# Designing a minibinder for a Sulfuricurvum N-acetyltransferase

The target was UDP-4-amino-4,6-dideoxy-N-acetyl-beta-L-altrosamine N-acetyltransferase from Sulfuricurvum.

Target sequence: MRVQLLDFTTLDKEMLTTVLAWRNHSDIRHWMLSDDEISMQNHLQFVESLKNRADKRYFLVQREDAYIGVIDFTDITQNSAEIGIYSNPYMRGVGEALMHALIEYGFSTLGVKMLVATVFTDNERAKHLYEKFDFTETNRTFYKGREMIIMERSK

Starting minibinder: MDELERFVRRINDLFQDLVRRSDDDDVFRYYRRFLRIVRDYRRDDDRDSRRRLLRDLLRVLLELYRYLRGQRGRPPKPDDDEPFLR

Structure prediction before any mutation:
């Protein structure tokens, strides 16, 4: 099933409000680096900041008539990108579709040779999804007392 | 060449100790930059790449050192509410 990637910088305010509500949903927010809610003002400022940089790209993912989640790439260089994914919390079973879109965009469109995910060690769902798509643990790190694993996949 | 890799691993261990003890987001970002430099070197394993790795590592470490000595409040960072995730 093919998907369409909608750049955050092209979304209208209604869609930006929707993705913010997903990002702030407790099932999503808990696994982000900050568990704090993001204000609409900060969200809009962040999205505006994306317009003038090449090191970050954020996409709303649309499959047919449904908006299924967000994928993102940060710290983009010629060689690698850090990745992020969060689903529409009111849908189930969309993680694989999101991951397929992410891998295709990263390797084919961005042209990077490696994708890097950083995930809290107790986020079993995300860890399992990354492993299913051939990411492997290469390092560990910490953020404010919580342990994370760094997982990598090469093209 | 095992010795350069051992050196990089020792730096990584010390950096992780700092990151583990720190609440400073910019310290964490310096560590992410260190990791990115190491990744880039491992993809290009020739003599010039080894010299660039050492130069770039030294630069990151010196910048971190100066940051830690001169910090007088949190440096301004563009509002980035969507950090790398999971």

Every structure and effect on binding described here was computed, not measured.

## Candidate 1

The predicted effect of arginine 20 to tryptophan and leucine 85 to valine was weaker engagement than the starting design, which remained the running best. Trp20, in the binder's first helix, lay against target Phe142 as arginine had. In the binder's tail loop, the shorter Val85 traded target Met32 for Ile85. Either replacement could have been responsible.

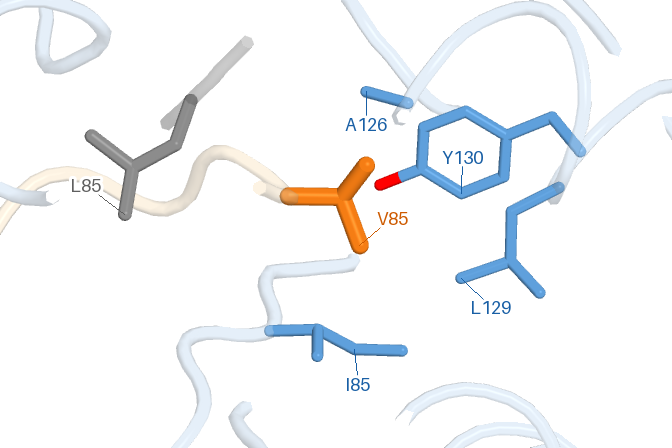
Leucine 85 to valine, old side chain gray and new orange, with target Ile85, Leu129 and Tyr130 in blue. These views use one predicted model apiece and draw its polar contacts as dashes; only those that persist from model to model count as bonds in the text.

## Candidate 2

Arginine 20 to phenylalanine with glutamate 82 to isoleucine was probably a neutral change, going by the prediction. Phe20 kept the contact with target Phe142, while Ile82 in the tail left target Phe46 and only grazed Arg23. The Phe46 contact therefore looked dispensable.

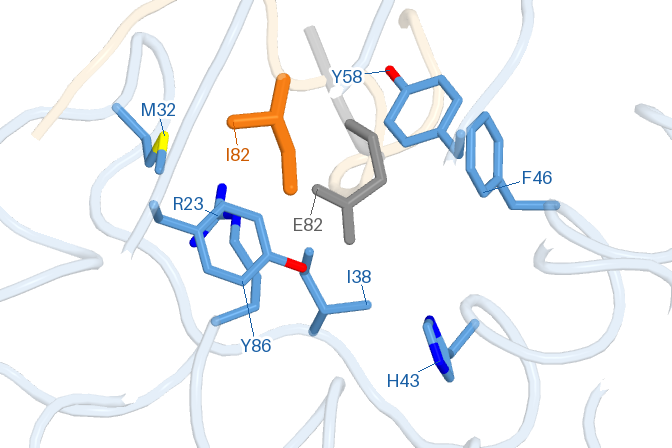
Glutamate 82 to isoleucine, with target Arg23, Ile38 and Phe46.

## Candidate 3

With aspartate 25 to alanine and aspartate 81 to phenylalanine, predicted affinity was neither gained nor lost. Ala25, in the second helix, still rested on target Tyr143 but gave up the hydrogen bond to it and a salt bridge to Lys144, suggesting neither was essential. The tail's Phe81 stayed peripheral, like the aspartate.

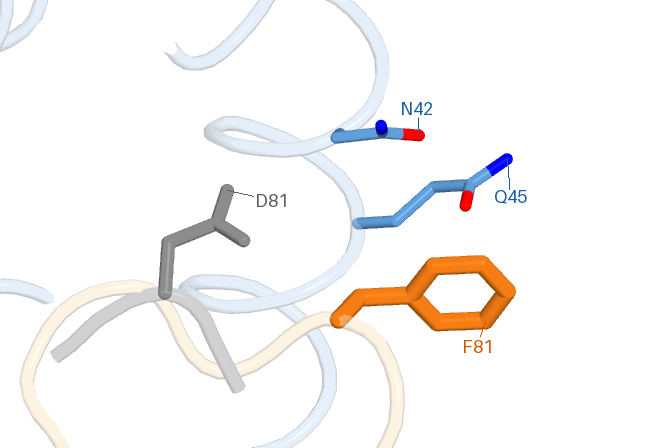
Aspartate 81 to phenylalanine, with target Asn42 and Gln45.

## Candidate 4

For the binder carrying aspartate 40 to asparagine and glutamate 82 to tyrosine, modelled association was on par with the running best. Position 40 in the second helix, previously marginal, now hydrogen-bonded to target Thr77. Tyr82 settled against target Ile38, His43 and Phe46 and hydrogen-bonded to His43. Binder Arg43 lost target Met114, which may have offset these additions.

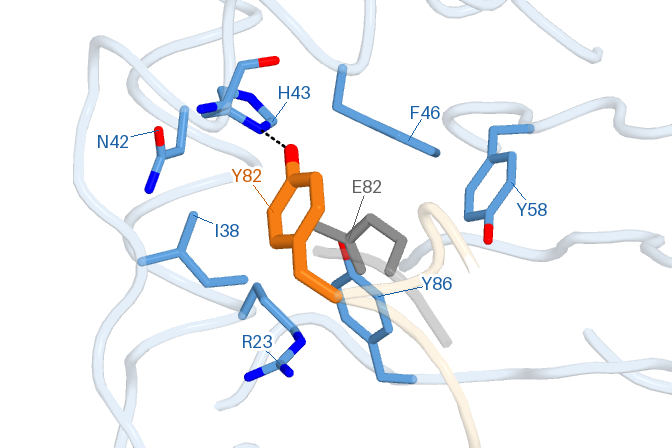
Glutamate 82 to tyrosine, with target Ile38, His43 and Phe46.

## Candidate 5

Arginine 20 to isoleucine and glutamate 82 to isoleucine sent predicted binding down against the running best. Ile20 still met target Phe142, while Ile82 held no lasting contact. Only position 20 distinguished this from the neutral candidate 2, so one plausible reason is that beta-branched isoleucine suited the helix poorly.

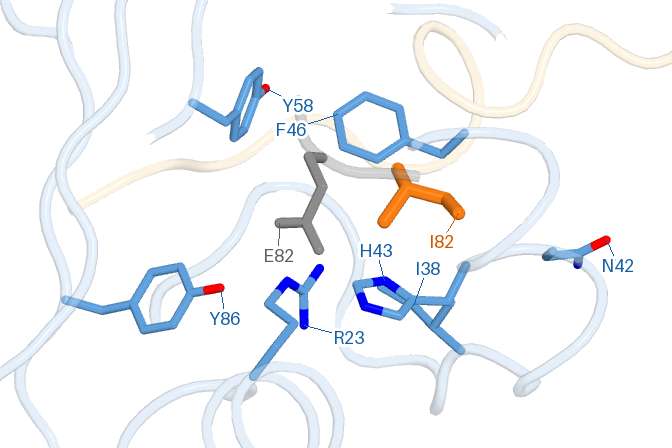
Glutamate 82 to isoleucine, with target Arg23, His43 and Phe46.

## Candidate 6

For arginine 36 to glutamate with aspartate 40 to alanine, the computed verdict was neutral. Reversing the charge at position 36 in the second helix removed a salt bridge to target Asp75 but preserved packing against Thr77, so that bridge seemed optional. Ala40 merely brushed target Asn79, much as aspartate had.

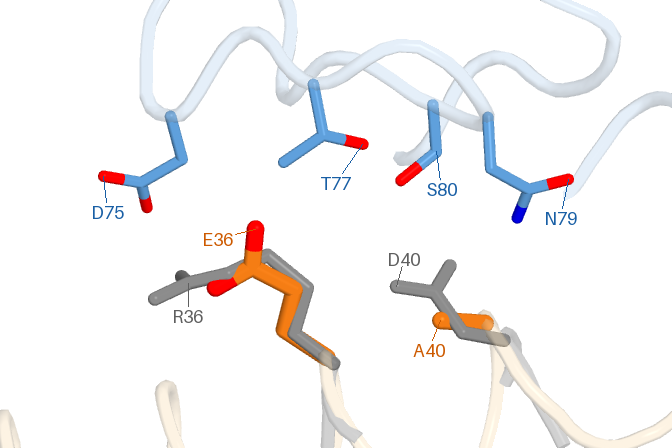
Arginine 36 to glutamate and aspartate 40 to alanine, with target Asp75, Thr77 and Asn79.

## Candidate 7

Arginine 20 to isoleucine with aspartate 80 to glutamine reduced predicted engagement relative to the running best. Ile20 again touched target Phe142, and Gln80 in the tail lost aspartate's contact with target Phe46. A second loss involving Ile20 added to the suspicion against it, though Gln80 could have contributed.

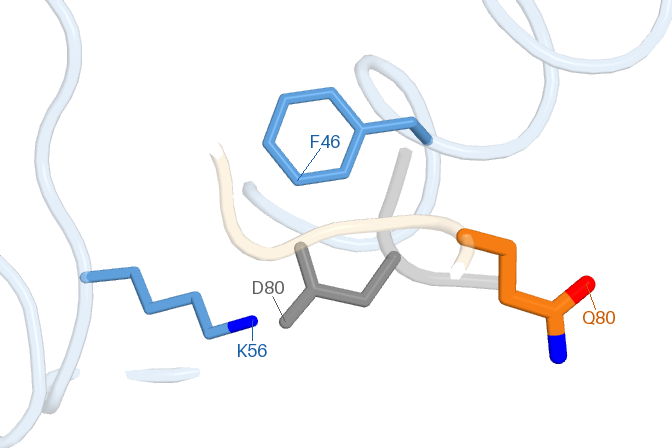
Aspartate 80 to glutamine, with target Phe46 and Lys56.

## Candidate 8

Aspartate 79 to asparagine with aspartate 81 to glutamate probably made no difference to modelled binding. Both tail aspartates had only skimmed the surface around target Phe46, and neither successor found a stable partner, so there was apparently little to lose.

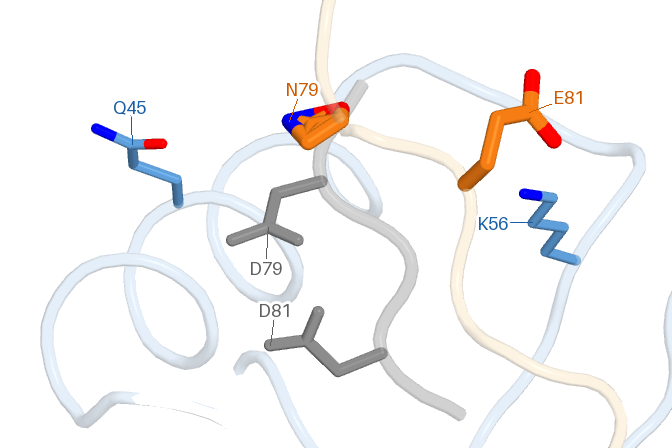
Aspartate 79 to asparagine and aspartate 81 to glutamate, with target Gln45 and Lys56.

## Candidate 9

As a result of glutamine 16 to glutamate and arginine 43 to leucine, predicted affinity rose, and both were carried forward in the new running best. Glu16, in the first helix, lost glutamine's hydrogen bonds to target Asn139 and the Arg140 backbone. Leu43, in the second helix, kept the packing against target Asn79 and Met114 and added a hydrogen bond from its backbone to Lys113. Binder Asp44 also gained one to target Asn79.

Leucine plausibly suited the nonpolar Met114 while removing a positive charge near Lys113, but neither replacement was tested alone.

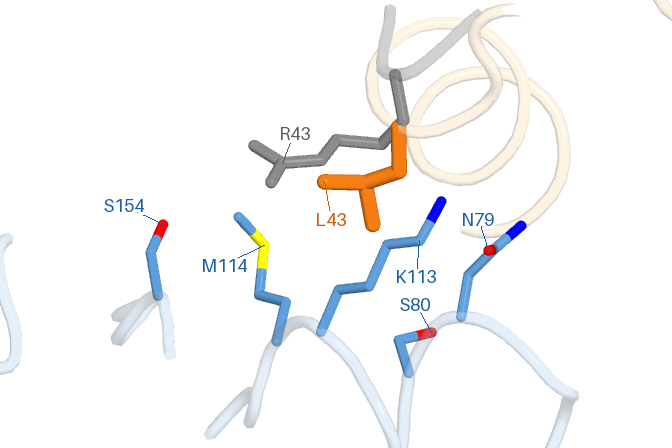
Arginine 43 to leucine, with target Asn79, Lys113 and Met114.

## Candidate 10

With aspartate 40 to arginine and proline 83 to lysine, predicted association was disfavored relative to the running best. There, Asp40 had hydrogen-bonded to target Asn79; Arg40 found no lasting partner, and binder Leu43 lost its bond to target Lys113. In the tail, Lys83 only grazed target Arg23 and Met32, where proline had made no firm contact. Added positive charge or the loss of proline's rigidity may have hurt.

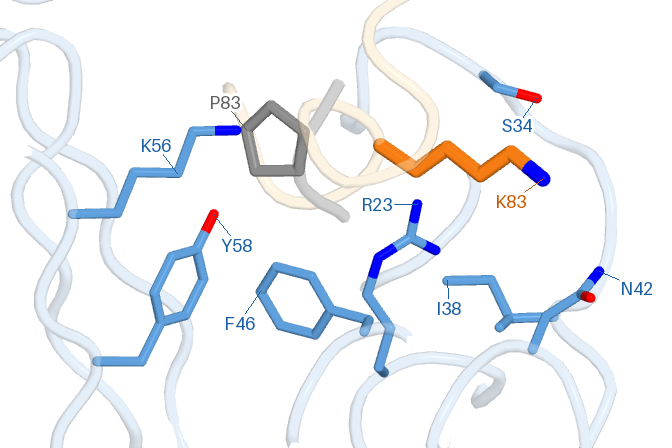
Proline 83 to lysine, with target Arg23, Ser34 and Ile38.

## Candidate 11

Phenylalanine 28 to tryptophan and arginine 86 to histidine left predicted binding flat. Trp28, in the second helix, kept target Tyr143, exchanged Met148 for Leu33 and hydrogen-bonded to the Phe142 backbone, so a larger aromatic apparently fitted. The binder's last residue moved from target Leu33 and Thr74 to Phe46 and Tyr58.

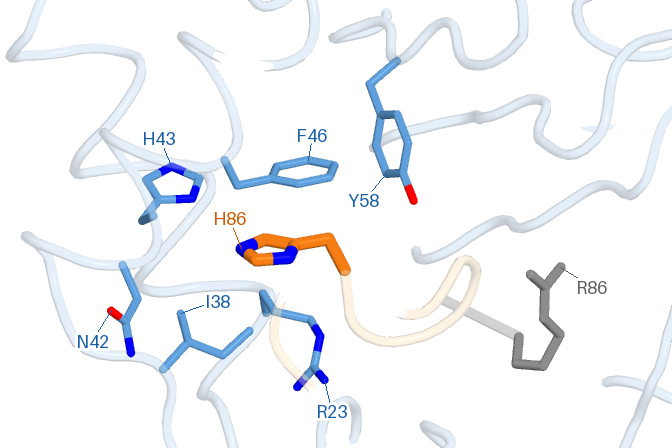
Arginine 86 to histidine, with target Phe46 and Tyr58.

## Candidate 12

Leucine 35 to lysine with arginine 42 to lysine, both in the second helix, drew a neutral prediction. Lys35, like leucine, hardly reached target Asn139 and Ile150, and Lys42 lost arginine's salt bridge to target Glu152. The binder shifted, and new contacts, including its Tyr31 hydrogen-bonding to target Thr141, may have compensated.

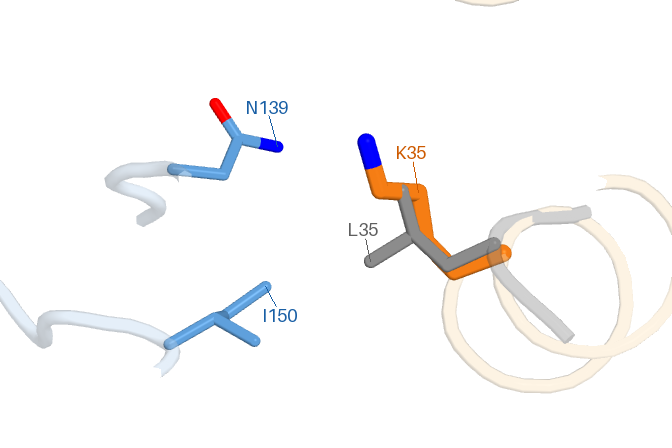
Leucine 35 to lysine, with target Asn139 and Ile150.

## Candidate 13

Tyrosine 31 to histidine with aspartate 40 to glutamate improved predicted engagement, and both joined the running best. His31, in the second helix, kept tyrosine's packing against target Thr141 and added a hydrogen bond to it. Where Asp40 had bonded only to target Asn79, Glu40 hydrogen-bonded to Thr77, Asn79 and Ser80 and lay against the first two.

Glutamate's extra methylene probably let its carboxylate reach more of this polar patch than aspartate or asparagine could. The credit remained shared, however, and binder Val19 and Phe28 also gained packing.

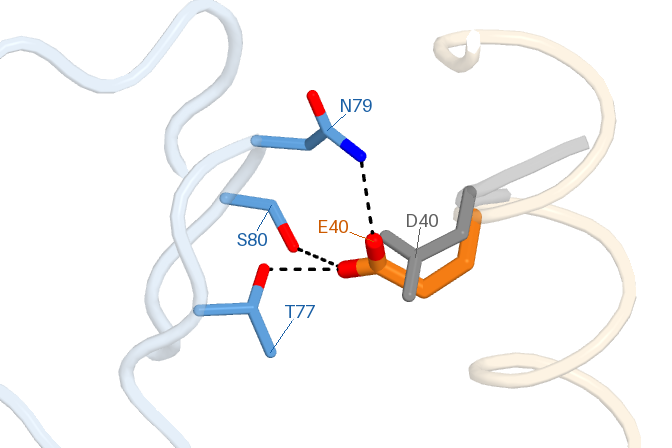
Aspartate 40 to glutamate, with target Thr77, Asn79 and Ser80.

## Candidate 14

Aspartate 25 to asparagine with arginine 39 to methionine was probably neutral for predicted binding. Asn25 stayed on target Tyr143. Met39, in the second helix, gave up salt bridges to target Glu82 and Glu152 but packed against Ser80, Met114 and Glu152. New hydrogen bonds from binder Arg36 to the target backbone may have helped balance the exchange.

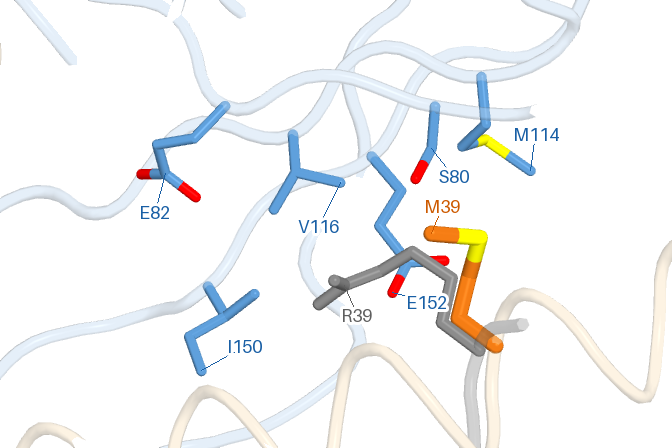
Arginine 39 to methionine, with target Glu82, Met114 and Glu152.

## Candidate 15

After arginine 32 to histidine and glutamate 82 to methionine, expected affinity was about unchanged. In the second helix, Arg32's salt bridges to target Asp75 and Glu82 gave way to a hydrogen bond from His32 to that glutamate, perhaps an adequate substitute. The binder's own residue 82 moved from target Ile38 and Phe46 to Leu33.

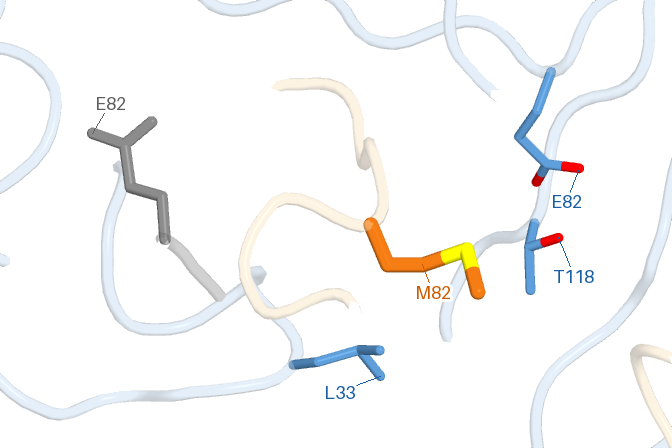
Binder glutamate 82 to methionine, with target Leu33, Glu82 and Thr118.

## Candidate 16

For the binder carrying glutamate 82 to serine and arginine 86 to tyrosine, computed association roughly matched the running best. The small Ser82 lost the packing against target Ile38 and Phe46. Binder Tyr86, replacing a loosely placed arginine, lay against target Leu33 and Thr118 and hydrogen-bonded to target Glu82. The two effects may have cancelled.

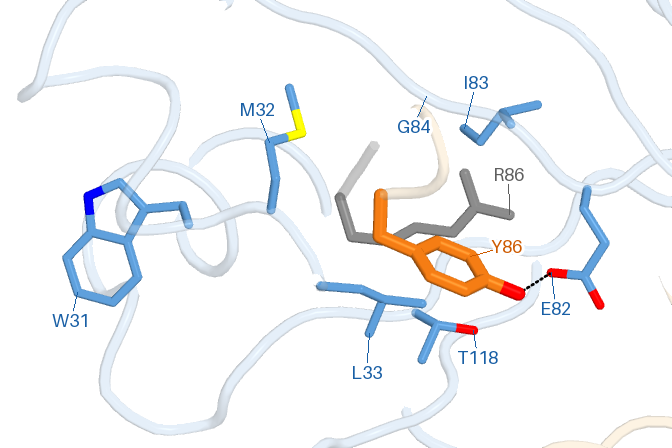
Arginine 86 to tyrosine, with target Leu33, Glu82 and Thr118.

## Candidate 17

Glutamate 16 to aspartate and aspartate 80 to asparagine kept predicted binding level with the running best. The shorter Asp16 no longer reached target Arg140, while position 80 went from brushing target Lys56 to resting on Asn42. Neither contact appeared decisive.

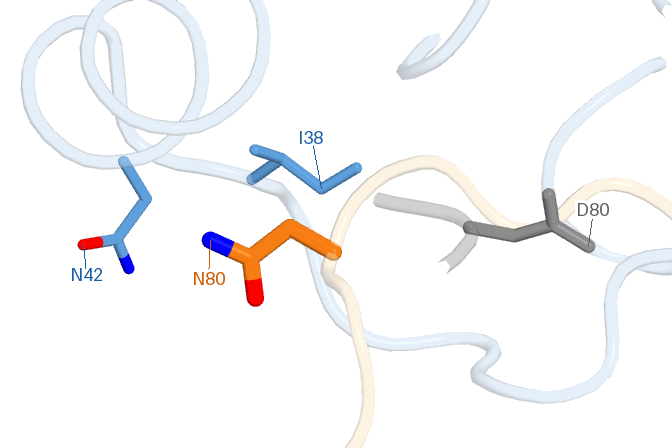
Aspartate 80 to asparagine, with target Ile38 and Asn42.

## Candidate 18

For arginine 20 to asparagine with aspartate 80 to asparagine, the predicted verdict was neutral. Asn20 still met target Phe142, suggesting that contact needed no positive charge. Asn80 had no stable partner this time.

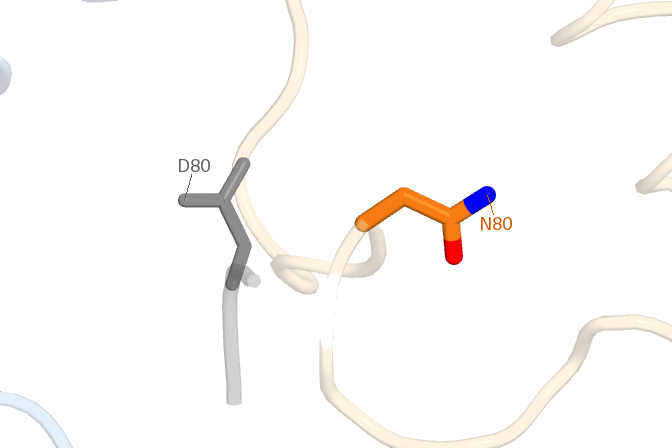
Aspartate 80 to asparagine, with no target residue close enough to draw.

## What this target wants from a binder

The overall best was candidate 13, carrying Glu16, His31, Glu40 and Leu43. It was predicted to bind far better than the start, with a confidently modelled interface.

Final sequence: MDELERFVRRINDLFEDLVRRSDDDDVFRYHRRFLRIVREYRLDDDRDSRRRLLRDLLRVLLELYRYLRGQRGRPPKPDDDEPFLR

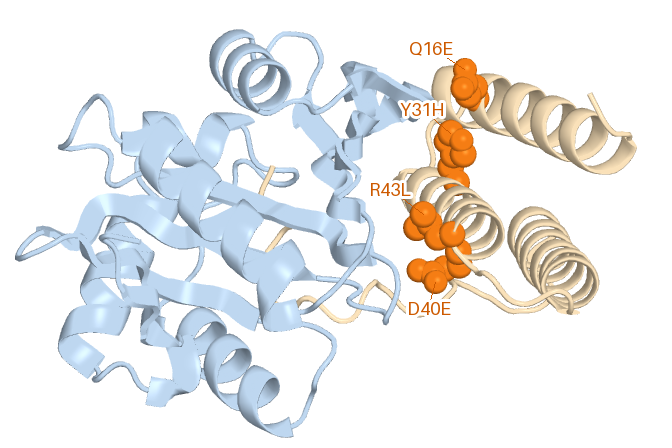
The final complex, target pale blue and binder pale orange, with side chains that differ from the start as orange spheres.

The predictions favored an interface carried by the binder's second helix: glutamate at 40 to reach target Thr77, Asn79 and Ser80, leucine at 43 beside Met114, and histidine at 31 to hydrogen-bond with Thr141. Each arrived in a paired replacement, as did Glu16, so their individual contributions remained inferences.

An aromatic at binder position 28 covered target Leu33 and Tyr143, while binder Val19 and Arg20 lay against Phe142. Binder Arg32, Arg36 and Arg39 complemented the target's acidic Asp75, Glu82 and Glu152, although each was replaced in some candidate without a net predicted cost.

The predictions argued against isoleucine at 20, and against the binder pairings of Trp20 with Val85 and Arg40 with Lys83. The tail changed partners readily, and no candidate that altered it improved predicted binding, even when it added aromatic contacts.